Antibody Substitutions Against a DUF3303 Domain-Containing Protein

The binder covers two helical stretches of its target, along with the start of a strand and nearby loop residues, a surface that mixes hydrophobic side chains with polar groups and exposed backbone. The target is a DUF3303 domain-containing protein from the Terrabacteria group, and the binder is an antibody Fv.

Target sequence: MLFHITHRHDESTCPLHDEELGNATFGTVLATLEANVDNVIGAWTDPAGHRVFFVVEASDATQILMGLWPIIPAGTADIVPVLDTAKMLAAREEKLKS

Starting design: VH: QVQLQESGPGLVAPSQSLSITCTVSGFSLTNKLLNWVRQPPGKGLEWLGMIAVSGSTSYNSALKSRLSISKDNSKSQVFLKMNSLHTDDTARYYCARTQKGGASYWGQGTTLTVSS VL: DIVLTQSPASLSASVGETVTITCRASGNVDIFLAWYQQKQGKSPQLLVYYAYKLVDGVPSRFSGSGSGTQYSLKINSLQPDDFGSYYCQHQWGGLGTFGGGTKLEIK

The predicted pose of the binder on its target:
Amino acid sequence: MLFHITHRHDESTCPLHDEELGNATFGTVLATLEANVDNVIGAWTDPAGHRVFFVVEASDATQILMGLWPIIPAGTADIVPVLDTAKMLAAREEKLKS
Amino acid sequence: QVQLQESGPGLVAPSQSLSITCTVSGFSLTNKLLNWVRQPPGKGLEWLGMIAVSGSTSYNSALKSRLSISKDNSKSQVFLKMNSLHTDDTARYYCARTQKGGASYWGQGTTLTVSS
Amino acid sequence: DIVLTQSPASLSASVGETVTITCRASGNVDIFLAWYQQKQGKSPQLLVYYAYKLVDGVPSRFSGSGSGTQYSLKINSLQPDDFGSYYCQHQWGGLGTFGGGTKLEIK
């Protein structure tokens, strides 16, 4: 199952100018996601906006929590189940033909 | 189906270098983290290091100065290199894929003997 | 680095008995703890992940428990196929470690 994840922090928790903190949090989260979720489809950073974005596959909610563990203290995550748009459109097209 | 297969030289002299290859199939190295683990004869498992999807690596701190892990995504291969071999490096070497915080898929391992 | 201390190092038990193997971490591992079974001459097999979750196909007589620094693997009603070596493992943030192992032998 696909999930779109937005993690947001703010100026008070931002590790951008703190090498040790940054390495322990955002420098660690990709490897931690890779070790826990079924697949990491993509990851993107918006440093000026204090956001990080992920798309992952997971089958167990614990996988996502444990994958995000390094950055949970730094901010909050919005976790939204999503569909592959091309597959969703293809399934809709097949149903409308019946 | 997920498969991992290790291949290596079998026998190496002390002070030489080791190179072992893990060839994977049934998944992409652009999507999964891999580990190297070894087991000396009659002894326990020892984690050696890992390579992340990005190519970033981490190593067992006791062995870090002698280890190098790399990969070639296009060949579906992960490489373990170890310098300055000792007889204590005699072991079975495994590659393993981690998912859900544990190594769910293991190769059969390849035996390295370090002897004169 | 986290150090995992398993006990006992070896254990003799009879078919039908219940055994418990423990794994103590030198620091908090927050349920990032796995258990493996290894039979003679075979690759390790993952039994338990996230401290308490069984891999699909693992018999329910196996159970993992614990939190923080103290973890256990319990095997109820031992079967002949359960004898072998058991390892705990912690991996987090790209770093990993194994416990020293527990050899479970038939009495």
């Amino acid at each position: 199952m696909l999930f779109h994840i937005t993690h947001r922090h703010d100026e008070s928790t931002c590790p951008l100018h703190d090498e040790e903190l940054g390495n322990a949090t955002f420098g660690t989260v990709l490897a931690t996601l890779e070790a826990n979720v079924d697949n990491v489809i993509g990851a993107w950073t918006d440093p000026a906006g204090h956001r990080v974005f992920f798309v992952v596959e997971a089958s167990d909610a614990t996988q996502i929590l444990m994958g995000l563990w390094p950055i949970i203290p730094a901010g909050t995550a919005d976790i939204v189940p999503v569909l592959d748009t091309a597959k969703m459109l293809a399934a809709r097209e097949e149903k409308l033909k019946s | 189906q997920v498969q991992l297969q290790e291949s290596g030289p079998g026998l190496v002299a002390p002070s030489q270098s080791l190179s072992i290859t893990c060839t994977v199939s049934g998944f992409s190295l652009t999507n999964k983290l891999l580990n190297w683990v070894r087991q000396p004869p009659g002894k326990g498992l020892e984690w050696l290091g890992m390579i992340a999807v990005s190519g970033s690596t981490s190593y067992n701190s006791a062995l870090k100065s002698r280890l190098s892990i790399s990969k070639d995504n296009s060949k579906s291969q992960v490489f373990l290199k170890m310098n300055s071999l000792h007889t204590d490096d005699t072991a079975r070497y495994y590659c393993a894929r981690t998912q859900k915080g544990g190594a769910s898929y293991w190769g059969q391992g390849t035996t390295l003997t370090v002897s004169s | 680095d986290i150090v995992l201390t398993q006990s006992p190092a070896s254990l003799s038990a009879s078919v039908g008995e219940t055994v418990t193997i423990t794994c103590r971490a030198s620091g908090n591992v927050d349920i990032f703890l796995a258990w493996y079974q290894q039979k003679q001459g075979k690759s390790p097999q993952l039994l338990v992940y996230y401290a308490y979750k069984l891999v699909d196909g693992v018999p329910s007589r196996f159970s993992g428990s614990g939190s923080g620094t103290q973890y256990s693997l319990k095997i109820n009603s031992l079967q002949p196929d359960d004898f072998g070596s058991y390892y705990c493992q912690h991996q987090w943030g790209g770093l990993g470690t194994f416990g020293g192992g527990t050899k479970l032998e038939i009495k």

Numbering runs sequentially along each chain and follows no antibody scheme. Structures and outcomes alike are computed rather than measured, with each change judged by how a model rates the predicted interface. Every mutant is built on, and compared with, the best design so far, called the baseline.

What happens when light-chain tryptophan 92, which rests against the target's Pro70, changes to tyrosine? The mutant comes out ahead in the prediction and becomes the baseline. Tyr92 keeps the proline contact and also meets the target's Trp69, so the smaller ring may fit better against this pair of cyclic side chains.

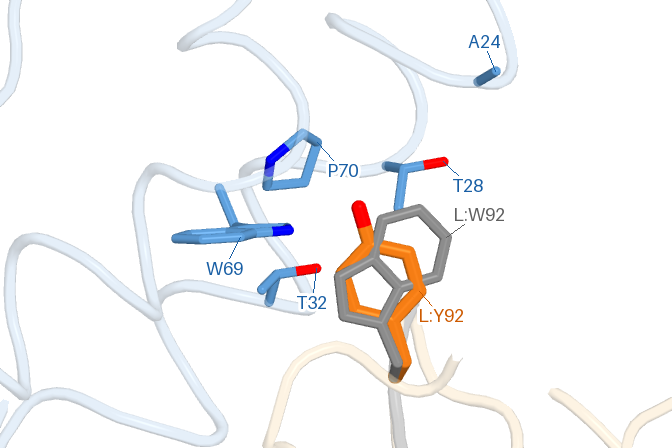
Light-chain tryptophan 92 to tyrosine near target Trp69 and Pro70, with the old side chain gray, the new one orange and the target's residues blue. The close-ups each come from a single predicted structure, whose polar contacts are dashed; the text goes by what most predictions agree on, which may be fewer bonds.

How about heavy-chain glycine 101 to glutamate, with light-chain phenylalanine 32 to alanine and tyrosine 92 to histidine? Gly101 hydrogen-bonds through its backbone to the target's Ala35 and Asn36, while the two rings cover target Met66, Trp69 and Pro70. The predicted effect is negative, and the model cannot place the antibody reliably. Crowding at 101 and lost hydrophobic contact are both plausible causes.

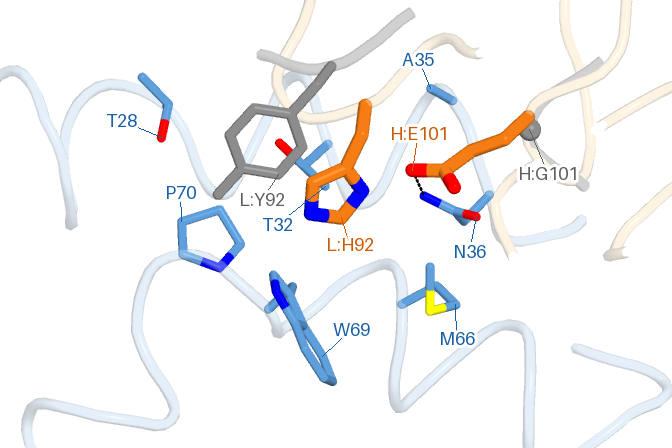
Heavy-chain glycine 101 to glutamate and light-chain tyrosine 92 to histidine, with target Ala35, Asn36, Trp69 and Pro70.

What if heavy-chain glycine 101 goes to serine, and heavy-chain alanine 52, which only grazes the target's Glu34, to proline? The pair is predicted to be neutral and is not kept. Pro52 stays marginal, while Ser101 preserves glycine's backbone bonds and adds a hydrogen bond to target Asn36. A small side chain seems to fit here.

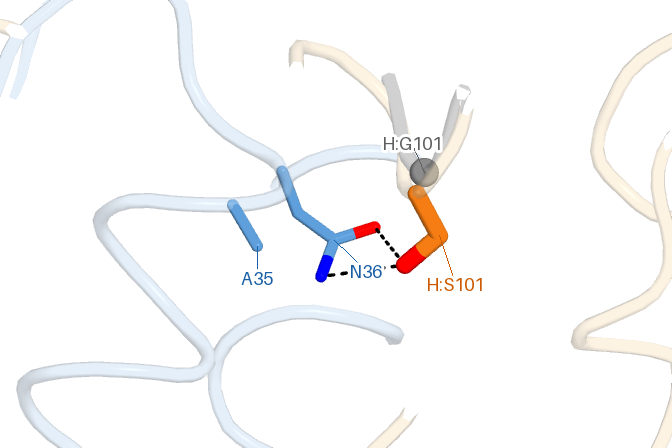
Heavy-chain glycine 101 to serine beside target Ala35 and Asn36.

Now take heavy-chain alanine 52 to proline again, but glycine 101 to tyrosine: how does a ring fare where the backbone meets target Ala35 and Asn36? This mutant falls far behind in the prediction, with no dependable docking arrangement. It differs from the previous one only at 101, which points to the tyrosine, probably too bulky for so close an approach.

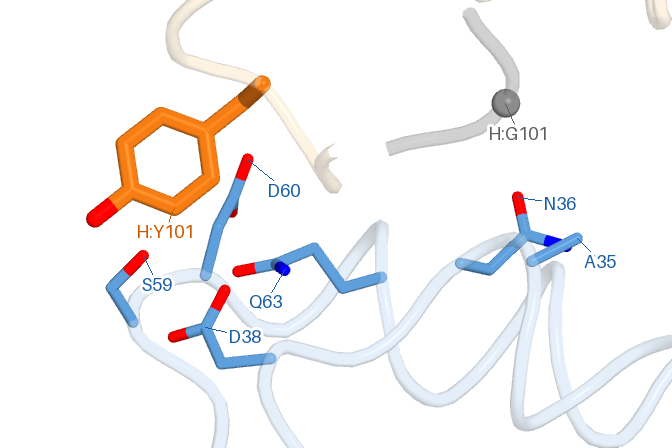
Heavy-chain glycine 101 to tyrosine, laid onto the earlier design's pose near target Ala35, Asn36, Asp38 and Gln63.

Does it matter if heavy-chain asparagine 31, lying against the target's Asn39, is lengthened to glutamine? The prediction is essentially unchanged, and the baseline stands. Gln31 makes the same contact, suggesting that either amide serves.

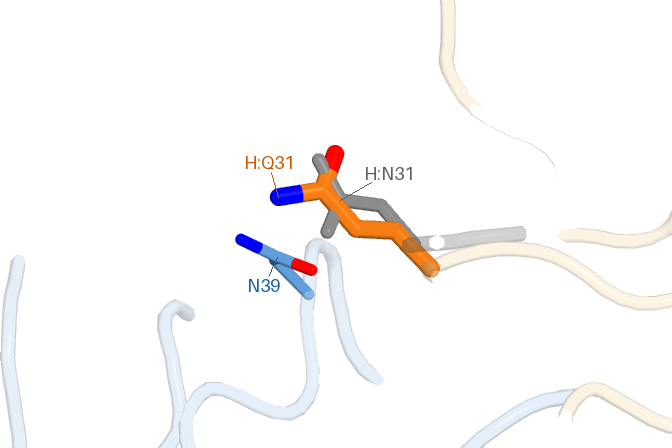
Heavy-chain asparagine 31 to glutamine beside target Asn39.

What follows from heavy-chain threonine 98 to valine together with light-chain glycine 94 to tyrosine? Thr98 sits against the target's Ala35, and Gly94 just reaches target Ala31. The combination is predicted to be beneficial, and both substitutions are carried forward. Val98 keeps its contact with a methyl group in place of a hydroxyl, and Tyr94 settles against Ala31. Nonpolar cover for these alanines may explain the gain, though neither edit is tested alone. It comes despite heavy-chain Lys100 losing a backbone bond to target Asn36, and light-chain Tyr50 losing contact with target Gln63.

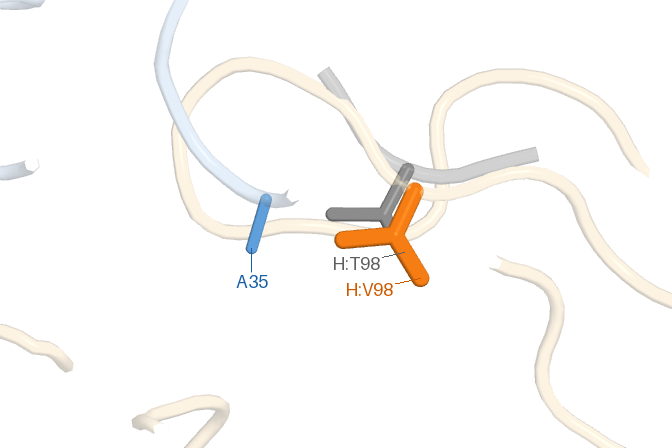
Heavy-chain threonine 98 to valine beside target Ala35.

And heavy-chain lysine 100 to asparagine, with light-chain isoleucine 31 to tyrosine? Lys100 bonds to the backbone of target Ala35 and leans on Gln63, while Ile31 lies against target Met66. By the model this mutant is more likely to bind, so it is the new baseline. Asn100 retains the backbone bond and forms a hydrogen bond with Gln63, whereas Tyr31 only brushes Met66. Pairing two amides is the more evident explanation, but the contributions cannot be separated.

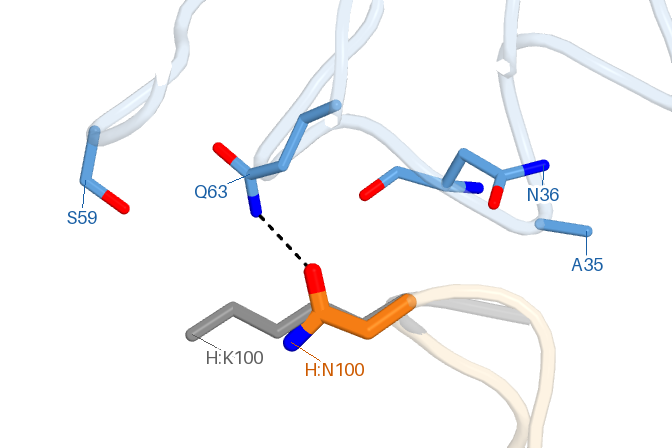
Heavy-chain lysine 100 to asparagine, with target Ala35, Asn36 and Gln63.

Where do we land with heavy-chain asparagine 31 to phenylalanine, plus light-chain lysine 53 to glycine and tyrosine 92 to leucine? On the target, Asn31 touches Asn39, Lys53 forms a salt bridge with Asp60, and Tyr92 now spans Thr32, Trp69 and Pro70. The predicted effect is strongly negative. Phe31 still meets Asn39, but Gly53 has no lasting contact and Leu92 merely skims Thr32. Losing the charge pair, the ring's packing, or both probably accounts for the drop.

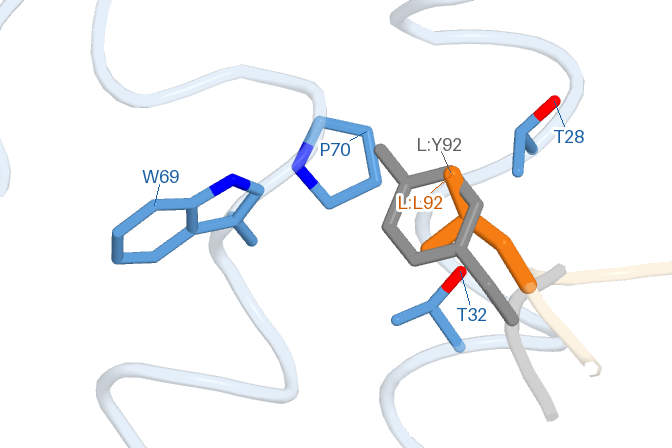
Light-chain tyrosine 92 to leucine, with target Thr32, Trp69 and Pro70.

What does heavy-chain glutamine 99 to leucine do, given that the glutamine hydrogen-bonds to the target's Asp38? It is predicted to be neutral and is not adopted. Leu99 makes only light contact with target Ala35 through Asp38 and with Gln63, so the hydrogen bond appears dispensable, perhaps because an exposed aspartate is served as well by water.

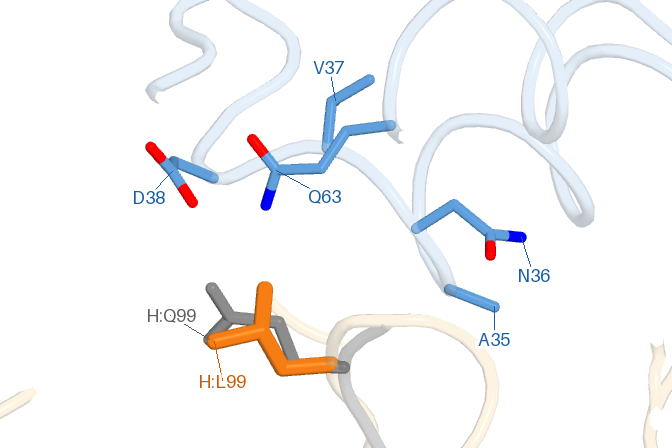
Heavy-chain glutamine 99 to leucine among target Ala35, Asn36, Val37, Asp38 and Gln63.

What about three heavy-chain substitutions, leucine 33 to valine, alanine 52 to threonine and glycine 101 to serine? Leu33 grazes target Ala31, Glu34 and Ala35, Ala52 grazes Glu34, and Gly101 makes its backbone bonds to Ala35 and Asn36. The mutant comes out ahead in the prediction, and all three join the baseline. Val33 now fits against Glu34 and Ala35, Thr52 remains peripheral, and Ser101 again adds a bond to Asn36. Since serine brought no gain alongside proline 52, the snugger valine may matter, though nothing isolates it.

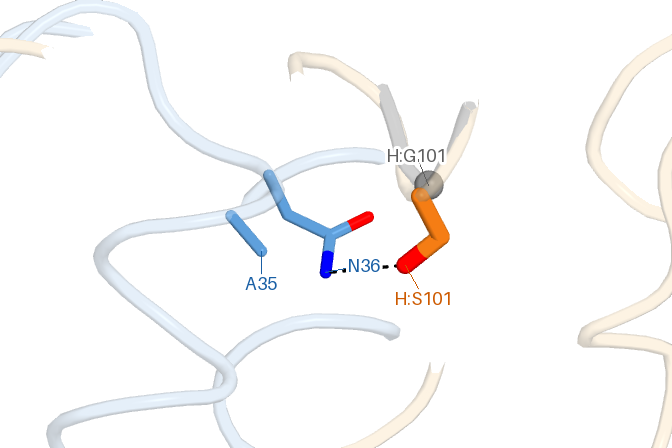
Heavy-chain glycine 101 to serine, with target Ala35 and Asn36.

What is the effect of light-chain tyrosine 31 to serine and phenylalanine 32 to isoleucine? Tyr31 brushes the target's Met66, and Phe32 presses on both Met66 and Trp69. The pair is predicted to be deleterious. Ser31 loses steady contact, while Ile32 keeps both partners. Flat rings may cover this hydrophobic patch better than the replacements do, but either edit could be responsible.

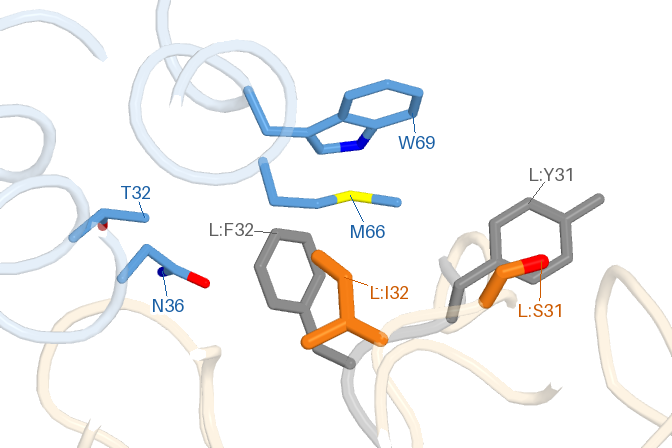
Light-chain tyrosine 31 to serine and phenylalanine 32 to isoleucine, with target Met66 and Trp69.

How does the model respond to light-chain alanine 51 to valine, at a position with no consistent target contact? It predicts no real difference, so alanine stays. Val51 does not engage the target either. Light-chain Tyr31 gains packing against target Met66 and Trp69, but added contact does not always improve a prediction.

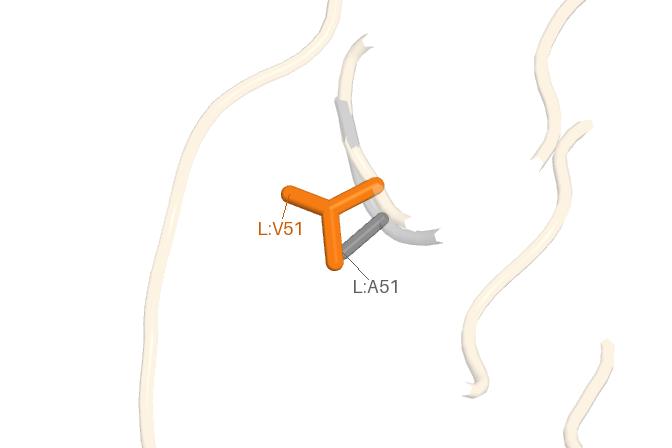
Light-chain alanine 51 to valine, with no target residue near enough to be drawn.

Suppose heavy-chain serine 101 changes to valine: what becomes of a position that hydrogen-bonds to target Ala35 and Asn36? By the model, the mutant is much less likely to bind. Val101 hardly reaches those residues, and all the position's hydrogen bonds vanish. Glycine manages without a hydroxyl, so the likelier cause is the branched side chain holding the backbone away from the target.

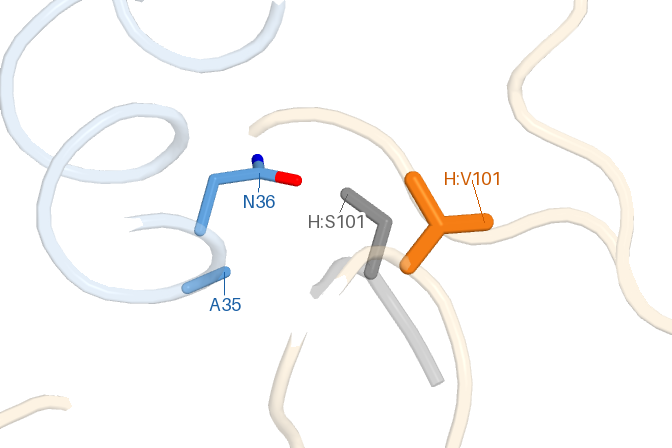
Heavy-chain serine 101 to valine beside target Ala35 and Asn36.

What of heavy-chain asparagine 31 to leucine and asparagine 100 to leucine, with light-chain tyrosine 92 to aspartate? Asn31 contacts target Asn39, Asn100 bonds to target Ala35 and Gln63, and Tyr92 covers target Thr32, Trp69 and Pro70. The mutant lands far behind in the prediction. Leu31 keeps its contact, Leu100 keeps the backbone bond but only rests against Gln63, and Asp92 retains just a faint touch on Thr32. Light-chain Phe32 and Lys53 pick up contacts with target Thr32 and Thr62, respectively, without making up the loss. The missing ring and the missing amide bond to Gln63 are both suspects.

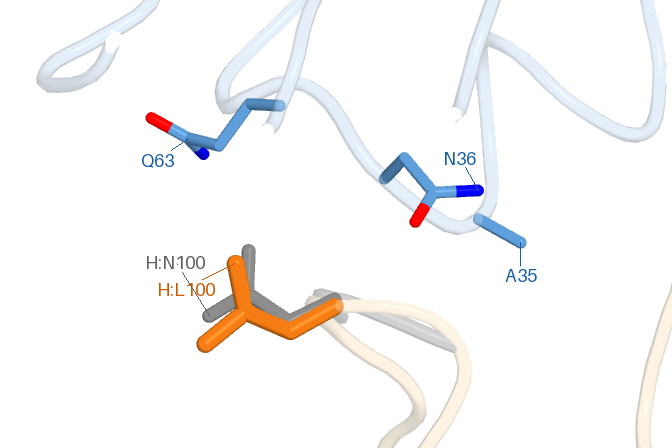
Heavy-chain asparagine 100 to leucine, with target Ala35, Asn36 and Gln63.

What happens with heavy-chain serine 54 to tyrosine, alongside light-chain phenylalanine 32 to isoleucine and glycine 93 to aspartate? On the target, Ser54 skims Glu34, Phe32 lies on Met66 and Trp69, and Gly93 bonds through its backbone to Thr32. The predicted effect is sharply negative, and the model finds no convincing placement. Ile32 stayed in contact in an earlier mutant, so added bulk or charge at the other two sites may contribute, but there are no reliable contacts to tell us.

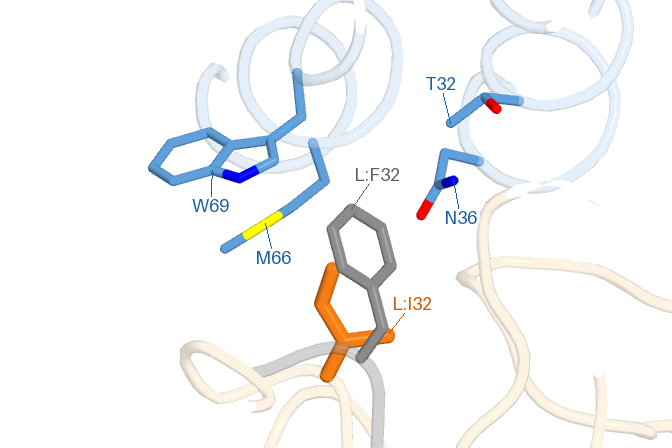
Light-chain phenylalanine 32 to isoleucine, with target Thr32, Met66 and Trp69.

How do heavy-chain asparagine 31 to arginine and threonine 52 to valine compare? Asn31 rests on target Asn39, and Thr52 lightly touches target Ala31 and Glu34. The pair is predicted to be neutral and is set aside. Val52 makes the same faint contacts, while Arg31 keeps Asn39 and adds a salt bridge to target Glu57. A charge pair at the rim, probably exposed to water, may be worth little.

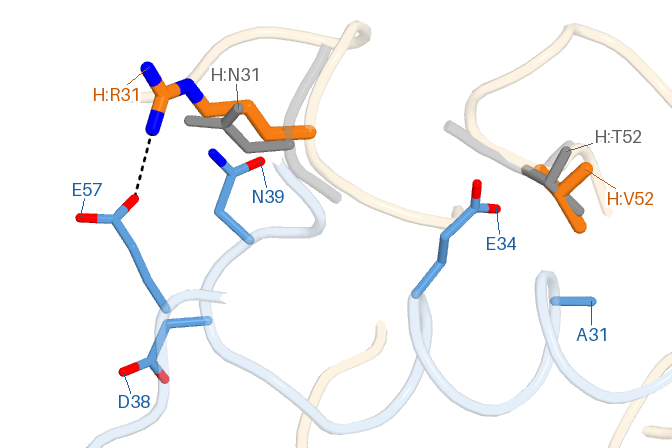
Heavy-chain asparagine 31 to arginine and threonine 52 to valine, with target Ala31, Glu34, Asn39 and Glu57.

And heavy-chain lysine 32 to leucine with serine 101 to lysine? Lys32 hydrogen-bonds to the backbone of target Asp38, and Ser101 to target Ala35 and Asn36. The combination is predicted to be severely deleterious, leaving the antibody's position uncertain. Leucine has no side-chain donor, and lysine probably overfills position 101, in keeping with the other larger residues tried there. Either could be at fault.

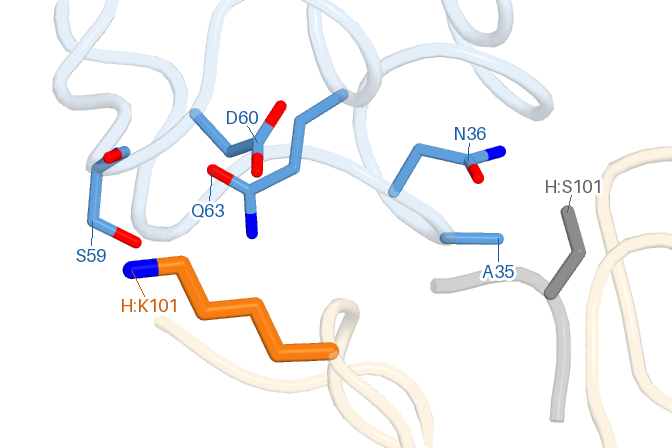
Heavy-chain serine 101 to lysine, laid onto the earlier design's pose near target Ala35, Asn36, Asp60 and Gln63.

The best design overall carries heavy-chain Val33, Thr52, Val98, Asn100 and Ser101, and light-chain Tyr31, Tyr92 and Tyr94. It comes out far ahead of the start in the prediction, with a confidently modelled interface.

Final design: VH: QVQLQESGPGLVAPSQSLSITCTVSGFSLTNKVLNWVRQPPGKGLEWLGMITVSGSTSYNSALKSRLSISKDNSKSQVFLKMNSLHTDDTARYYCARVQNSGASYWGQGTTLTVSS VL: DIVLTQSPASLSASVGETVTITCRASGNVDYFLAWYQQKQGKSPQLLVYYAYKLVDGVPSRFSGSGSGTQYSLKINSLQPDDFGSYYCQHQYGYLGTFGGGTKLEIK

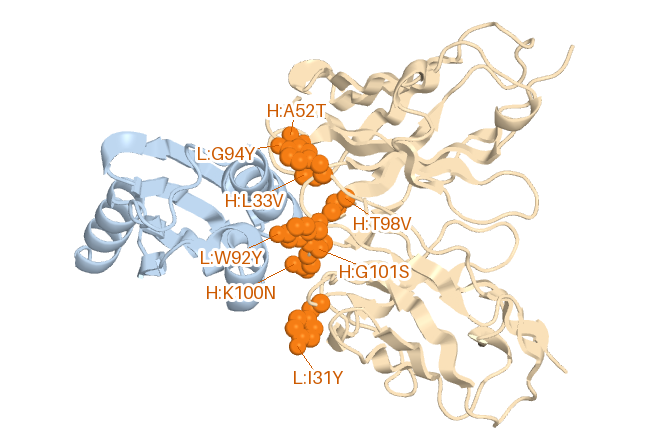
The final complex, with the target pale blue, the binder pale orange and the side chains that differ from the start as orange spheres.

What, then, does this target want? At its Ala35 and Asn36, the predictions favor a close backbone approach by heavy-chain residues 100 and 101, with serine or glycine at 101 and an asparagine at 100 that can bond to target Gln63. They also favor valines at heavy-chain 33 and 98 around Ala35, and a light-chain tyrosine at 94 over target Ala31, although these were only tried in combinations. The target's Met66, Trp69 and Pro70 appear to suit aromatic rings, particularly light-chain Phe32 and Tyr92.

The best design also retains the bonds from heavy-chain Lys32 to target Asp38, and from light-chain Asp30, Tyr50, Lys53 and Gly93 to target Trp69, Asn36, Asp60 and Thr32, respectively, none of them tested alone. Heavy-chain 31, 52 and 99 and light-chain 51 seem more forgiving. The predictions argue against stripping rings from the hydrophobic patch and, most clearly, against anything larger than serine at heavy-chain 101.